# A minibinder at the surface of SarZ

The target was the HTH-type transcriptional regulator SarZ from Clostridium.

Target sequence: MDREKEYKIITDFTVIVKLMKKKLFCMNRENISNLGISSLIILNEVEKDVPKTLKEITEKSGLPNSTASVIIDKLSQKGFVHRKRDINDRRKILIYLTEEGRRLLDNLNNKGLSYCIQILKSASDEEIDIISRGLRILKEIMEKDIV

Starting binder sequence: MEDISDKERFNFNFFISLVYSDVLAKFKKTKKRRKRGGGPPLSPEEVEELLERLFEQEVRELEQ

Predicted complex (target, then binder):
């Protein structure tokens, strides 16, 4: 009873996350169906911060080495990724997104972002301010706990 | 404070990772049970098919 507000914040956050997952999946269903979930898993690992070797992609994705290799070959044939030797270490072969691969991932991201903005447009300016302040406070609380 | 440039693409990776993390978790459980049962390792095609089935299961759960 005394912790009813904290419980409701946690419960609401969980529901919001579930709603976001559902909507993002629905809005990207065609691309997910055409490309396949395994390809999306690999593409997201290739897209992150720095170019990676096949070994690094395999370790991060959690897929078996042979499966990751097959998927990268398929993505290369479709023109979404390509292999380059590392200029600084010619023994390394790095996997990069092509321009087409980047456009595919950007399109998926933009659909999700556009939906989020569209939903927020139904809120008043006051409601947006309250939501923004609340999220900023929660973010700061969580950031302090990490230290 | 965090730099903006490193975070510009985070929105897609974050939300998509929520979907595929559930699928990967179920995949790991299925792989464990199969190994305990002595079955042969899955081929790449079998892995992809299993991931698609687990994904469809996740979709049905979200639609409820």
């Amino acid at each position: 009873m005394d912790r009813e507000k904290e419980y409701k914040i946690i419960t609401d956050f969980t529901v919001i996350v579930k709603l976001m997952k559902k909507k993002l999946f629905c809005m990207n269903r065609e691309n997910i169906s055409n490309l396949g979930i395994s390809s999306l898993i690999i593409l997201n690992e290739v897209e992150k911060d720095v170019p990676k070797t096949l070994k690094e992609i395999t370790e991060k994705s959690g897929l078996p080495n042979s499966t990751a290799s097959v998927i990268i070959d398929k993505l290369s044939q479709k023109g979404f990724v390509h292999r380059k030797r590392d200029i600084n270490d010619r023994r390394k072969i790095l996997i990069y997104l092509t321009e087409e691969g980047r456009r595919l991932l950007d399109n998926l991201n933009n659909k999700g972002l556009s939906y989020c903005i569209q939903i927020l447009k139904s809120a008043s300016d006051e409601e947006i301010d309250i939501i923004s302040r609340g999220l900023r406070i929660l973010k700061e609380i969580m950031e302090k706990d990490i230290v | 404070m965090e730099d903006i440039s490193d975070k510009e693409r985070f929105n897609f990776n974050f939300f998509i990772s929520l979907v595929y993390s559930d699928v990967l978790a179920k995949f790991k459980k299925t792989k464990k049970r199969r190994k305990r049962g002595g079955g042969p390792p899955l081929s790449p095609e079998e892995v992809e098919e299993l991931l698609e089935r687990l994904f469809e299961q996740e979709v049905r759960e979200l639609e409820q």

All structures and effects on binding were computed, and none was tested by experiment.

## The two binder helices

The first mutant had glutamine in place of both Leu24 and Phe27, and lysine in place of Glu63. The starting design, which served as the reference, was predicted to be by far the better binder. In it, binder Leu24 and Phe27 lay against the target's Ile41 and Pro64, and Glu63 formed a salt bridge with the target's Arg29. The mutant could not be placed reliably on the target, so the costs of two polar substitutions and a charge reversal could not be separated.

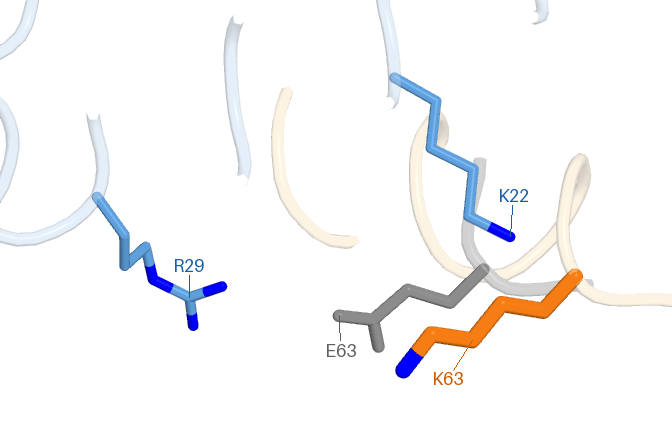
Lysine in place of Glu63 with target Lys22 and Arg29, the old side chain gray, the new one orange and the target's residues blue. Only one of the repeated predictions is pictured each time, with dashes for its possible hydrogen bonds; the description keeps to bonds found in a majority of the models.

With tyrosine in place of Phe55, the design was expected to bind about as well as the reference. Both rings, on the binder's second helix, rested against the target's Phe25, Ile32 and Ile37. This hydrophobic patch seemed indifferent to the added hydroxyl.

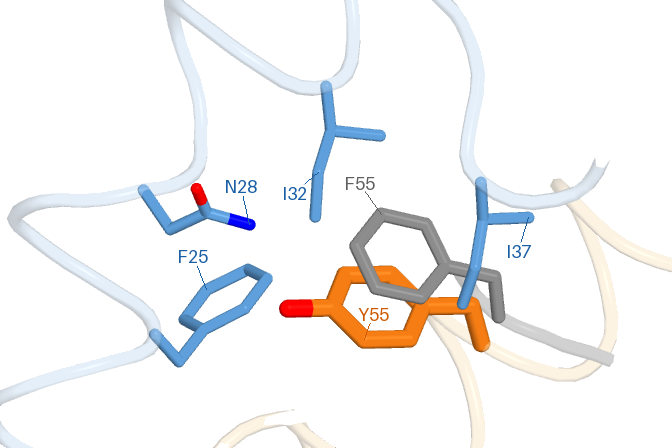
Tyrosine in place of Phe55, with target Phe25, Asn28, Ile32 and Ile37.

The predicted effect of histidine in place of Ile16, tryptophan in place of Phe55 and phenylalanine in place of Leu62 was neutral. Trp55 covered the same patch. Position 16 went from grazing the target's Asn44 to meeting its Leu108, and Phe62 added the target's Phe25 to existing contacts with Lys21 and Lys22. Binder Phe15, however, left the target's Met20, and the extra bulk brought no net benefit.

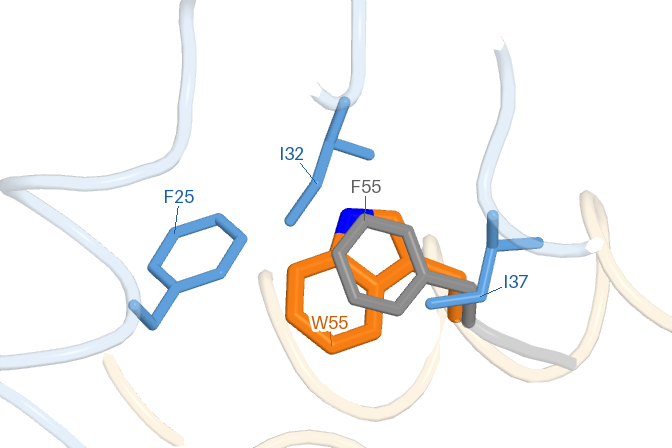
Tryptophan in place of Phe55, with target Phe25, Ile32 and Ile37.

Arginine in place of Phe10, on the first helix, raised predicted binding, and this mutant became the reference. The phenylalanine had no stable partner, whereas arginine just reached the target's Glu47 and Asp49, suggesting a favorable charge attraction. Contacts so faint did not fully explain the gain. Elsewhere, binder Ile16 settled against the target's Leu108 and Asn109, and binder Tyr20 gained a hydrogen bond to the target's Asn44.

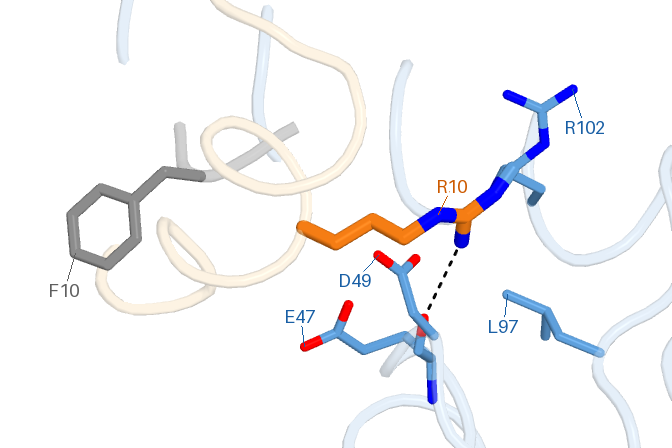
Arginine in place of Phe10, with target Glu47, Asp49, Leu97 and Arg102 and the old binder superimposed on the new pose.

Given threonine in place of Glu63, modeled binding stayed level, and the reference was kept. Threonine gave up the salt bridge to the target's Arg29 and only brushed its Lys22, while binder Glu58 paired with the target's Lys21. The original bridge was apparently dispensable, or compensated by the new one.

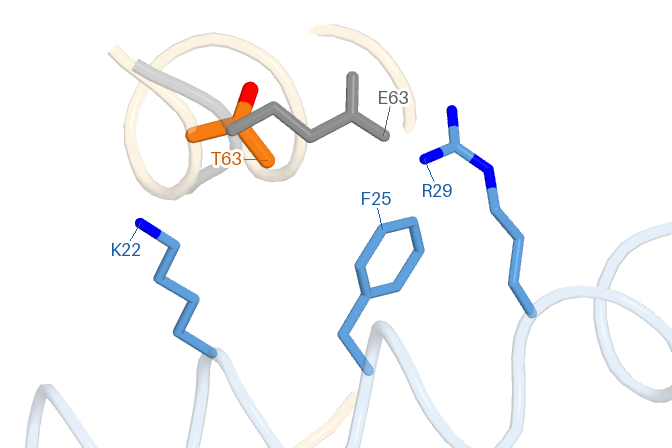
Threonine in place of Glu63, with target Lys22, Phe25 and Arg29.

## The N-terminal loop and the central contacts

With phenylalanine in place of Ile4 and asparagine in place of Ile16, the design was predicted to outperform the reference, and both mutations were carried forward. In the binder's N-terminal loop, Ile4 had scarcely reached the target's Leu113, but the larger ring lay across Asn110, Leu113 and Ile117. Position 16 traded packing against the target's Leu40, Asn44, Leu105, Leu108 and Asn109 for a hydrogen bond to its Asn28. The pose shifted, bringing binder Arg9 onto the target's Asp106, Asn109 and Asn110. Either mutation, or both, could have driven the gain.

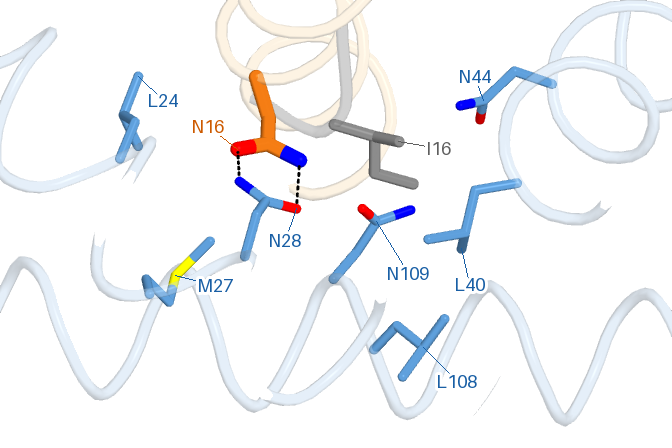
Asparagine in place of Ile16, with target Leu24, Met27, Asn28, Leu40, Asn44, Leu108 and Asn109.

The next mutant had histidine in place of Arg9, tryptophan in place of Tyr20 and phenylalanine in place of Glu48, and was expected to bind less well. Each mutation removed polar contacts. Arg9 had made a salt bridge to the target's Asp106 and a hydrogen bond to its Asn110, which the shorter histidine only grazed. Trp20 lacked the tyrosine's hydrogen bond to the target's Asn28. Glu48 had hydrogen-bonded to the target's Ser38 and the backbone of Ile37 and Ser38, whereas Phe48 lay against Phe25, Cys26, Arg29 and Ile32. The new packing apparently did not repay these losses.

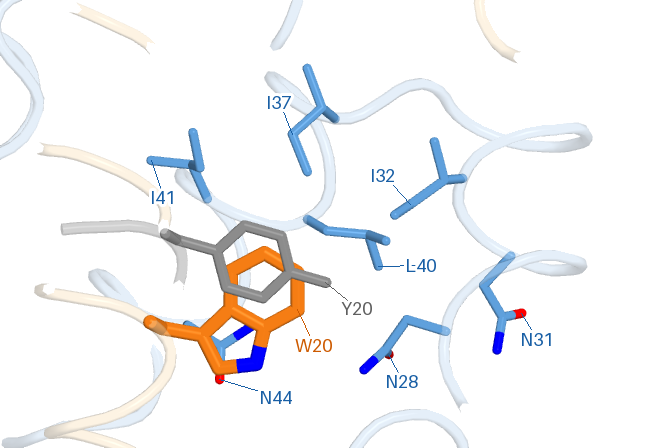
Tryptophan in place of Tyr20, with target Asn28, Asn31, Ile32, Ile37, Leu40, Ile41 and Asn44.

The computed effect of leucine in place of Glu2 and lysine in place of Phe12 was a reduction in binding. Position 2 lost only marginal contacts. Phe12, though, had nestled among the target's Leu24, Met27, Asn109, Gly112 and Leu113, and Lys12 made just a backbone hydrogen bond to Asn109. Binder Phe15 moved onto part of that surface, and binder Phe4 lost its packing. A charge in this largely nonpolar site was the likelier cause.

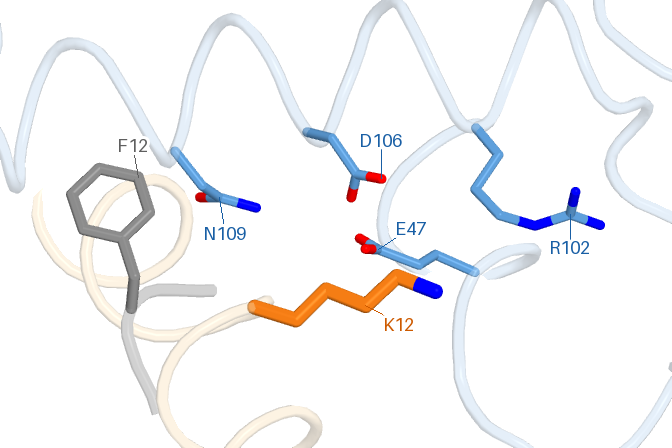
Lysine in place of Phe12, with target Glu47, Arg102, Asp106 and Asn109 and the old binder superimposed on the new pose.

Isoleucine in place of Glu48, with methionine in place of Glu63, lowered predicted binding. Ile48 met the target's Arg29, Ile32 and Ser33 but could not reproduce the glutamate's hydrogen bonds. Position 63 exchanged packing on the target's Lys22 for a faint contact with its Val15. Since position 63 had tolerated threonine earlier, suspicion fell mainly on position 48.

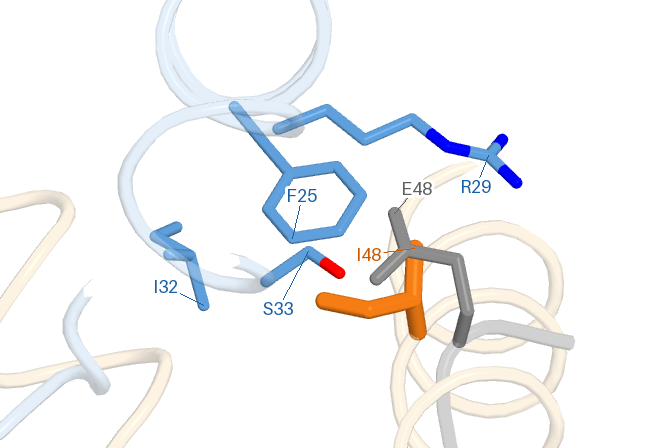
Isoleucine in place of Glu48, with target Phe25, Arg29, Ile32 and Ser33 and the old binder superimposed on the new pose.

## The target surface from Met20 to Glu47

Given glutamate in place of Asp22, glutamine in place of Glu52 and leucine in place of Phe55, modeled binding dropped. Position 22 kept its salt bridge to the target's Lys21, and position 52 stayed against the target's Ile37. Leu55 retained the target's Phe25 and Ile37 but no longer reached Asn28, Arg29 or Ile32, and binder Tyr20 lost its hydrogen bond to Asn28. An underfilled patch at position 55 was a plausible explanation.

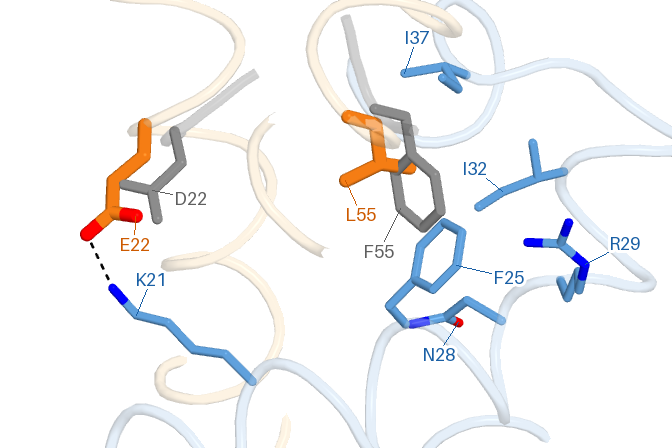
Leucine in place of Phe55 and glutamate in place of Asp22, with target Lys21, Phe25, Asn28, Arg29, Ile32 and Ile37.

With alanine in place of Phe15 and methionine in place of Glu48, the design was predicted to fall far behind the reference. Phe15 had covered the target's Met20 and Leu24, and alanine hardly reached the latter. Met48 lay against the target's Phe25, Arg29 and Ile32, without the hydrogen bonds around Ser38. The pose shifted, and binder Phe27 left the target's Pro64. Losing an anchor on each helix may have accounted for the size of the drop.

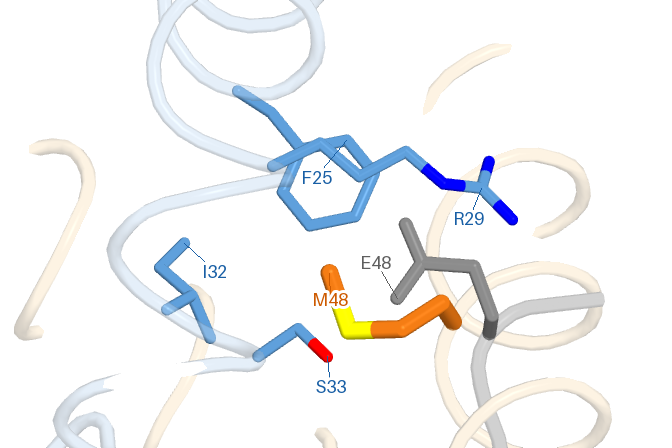
Methionine in place of Glu48, with target Phe25, Arg29, Ile32 and Ser33 and the old binder superimposed on the new pose.

A mutant with serine in place of both Glu2 and Asn13, and methionine in place of Asp22, was expected to bind better and became the reference. Ser2 had no lasting contact. Position 13 exchanged packing on the target's Asn109 for a hydrogen bond to its Glu47. Met22 replaced the salt bridge to the target's Lys21 with packing against Lys21 and Phe25, a reasonable fit because much of a lysine side chain is hydrocarbon. Binder Val23 also gained the target's Ile37, although binder Tyr20 lost some packing. No single mutation could be credited.

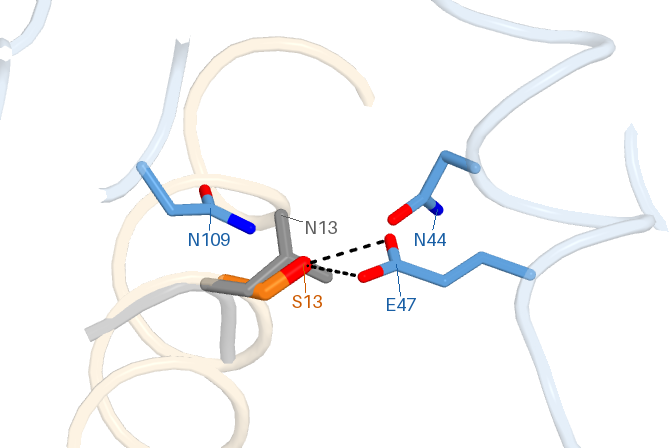
Serine in place of Asn13, with target Asn44, Glu47 and Asn109.

The predicted effect of valine in place of Phe55 was a large reduction in binding. Like leucine, valine reached only the target's Phe25 and Ile37, leaving Asn28, Arg29 and Ile32. Binder Arg9 and Tyr20 each lost a hydrogen bond, and binder Met22 left the target's Phe25. As a lone mutation, this showed the importance of position 55, where a broad ring seemed to support contacts well beyond its own.

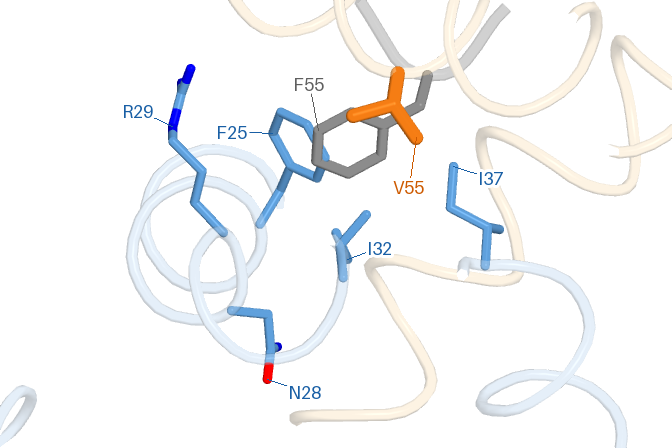
Valine in place of Phe55, with target Phe25, Asn28, Arg29, Ile32 and Ile37.

Aspartate in place of Glu48, with isoleucine in place of Val59, lowered computed binding. Ile59 kept the valine's partners, the target's Phe25 and Arg29. The shorter Asp48 still hydrogen-bonded to the target's Ser38, but lost Gly36 and the bond to the Ile37 backbone. Binder Arg10 also came near the like charge of the target's Arg102. Reach may therefore have mattered at position 48, though the mutations were not tested separately.

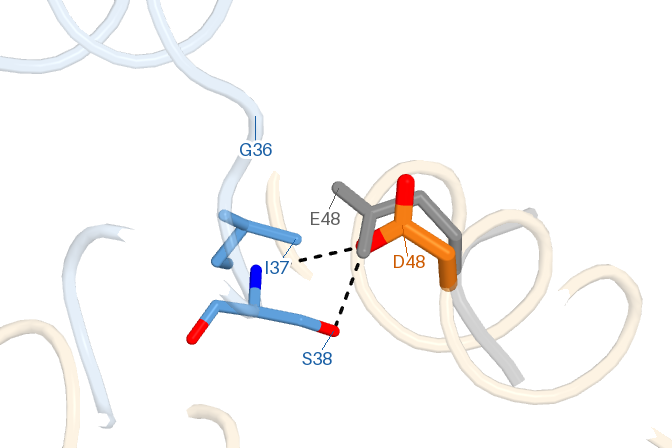
Aspartate in place of Glu48, with target Gly36, Ile37 and Ser38.

## The sites around target Leu113 and Ser38

Given arginine in place of Phe12, predicted binding fell. Of the ring's partners on the target, only Leu113 remained, and binder Phe4 again lost Asn110, Leu113 and Ile117. This single mutation echoed the lysine mutant, suggesting that a positive charge here disturbed both its own site and the neighboring loop.

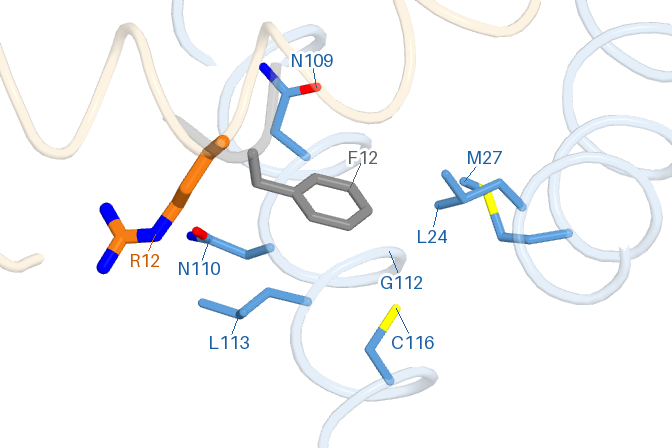
Arginine in place of Phe12, with target Leu24, Met27, Asn109, Asn110, Gly112, Leu113 and Cys116.

With glutamine in place of both Glu48 and Glu63, and aspartate in place of Leu51, the reference was expected to remain much the stronger binder. Neither glutamine held a steady contact. Asp51 gave up the leucine's packing on the target's Ile37 and Ile41 and took over the hydrogen bonds formerly made by Glu48. The pose shifted, and binder Asn16 lost its bond to the target's Asn28. The site seemed to attract a carboxylate, but supplying it from position 51 sacrificed a hydrophobic contact.

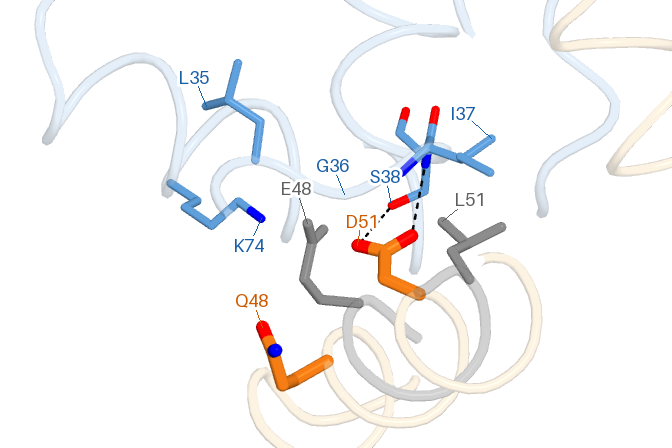
Aspartate in place of Leu51 and glutamine in place of Glu48, with target Leu35, Gly36, Ile37, Ser38 and Lys74 and the old binder superimposed on the new pose.

With methionine in place of Phe12, modeled binding was about the same, and the reference was retained. Methionine lost the target's Leu24 but kept Met27, Asn109, Gly112 and Leu113. Set beside lysine and arginine, it suggested that this site needed nonpolar bulk more than an aromatic ring.

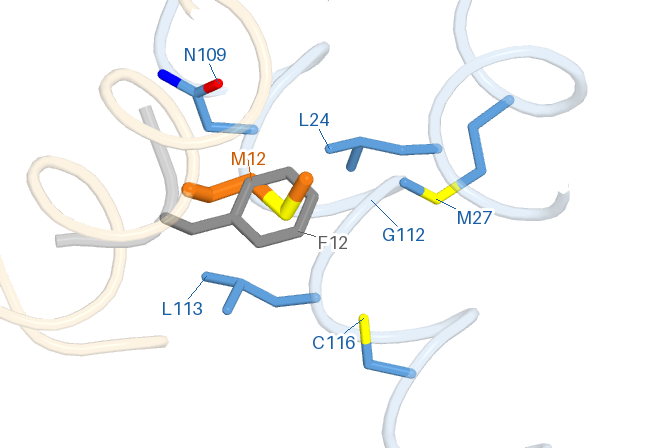
Methionine in place of Phe12, with target Leu24, Met27, Asn109, Gly112, Leu113 and Cys116.

## The interface as a whole

The best design carried Ser2, Phe4, Arg10, Ser13, Asn16 and Met22. It had a confidently modeled interface and was predicted to bind far better than the starting design.

Final binder sequence: MSDFSDKERRNFSFFNSLVYSMVLAKFKKTKKRRKRGGGPPLSPEEVEELLERLFEQEVRELEQ

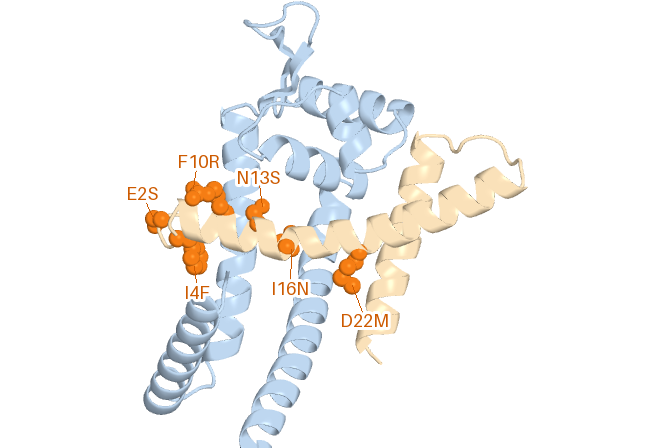
The final complex, with the target pale blue, the binder pale orange and side chains that differ from the start as orange spheres.

The predictions favored a binder that covered the target's hydrophobic patches. The clearest preferences were an aromatic ring at position 55, over the target's Phe25, Ile32 and Ile37, and phenylalanine or methionine at position 12, beside the target's Met27 and Leu113. Binder Phe4, Phe15, Met22, Leu24, Phe27 and Leu51 extended this packing, although they were only ever changed in combination with other residues.

Among polar contacts, the models favored glutamate at position 48 for the target's Ile37 backbone and Ser38, arginine at 9 for its Asp106, Asn16 and Tyr20 for its Asn28, and Ser13 for its Glu47. These preferences also rested on combined mutations, whereas arginine at position 10 helped by itself. The predictions argued against smaller aliphatic side chains at position 55, a positive charge at position 12, and combinations that replaced Glu48 or stripped nonpolar bulk from positions 15, 24, 27 or 51.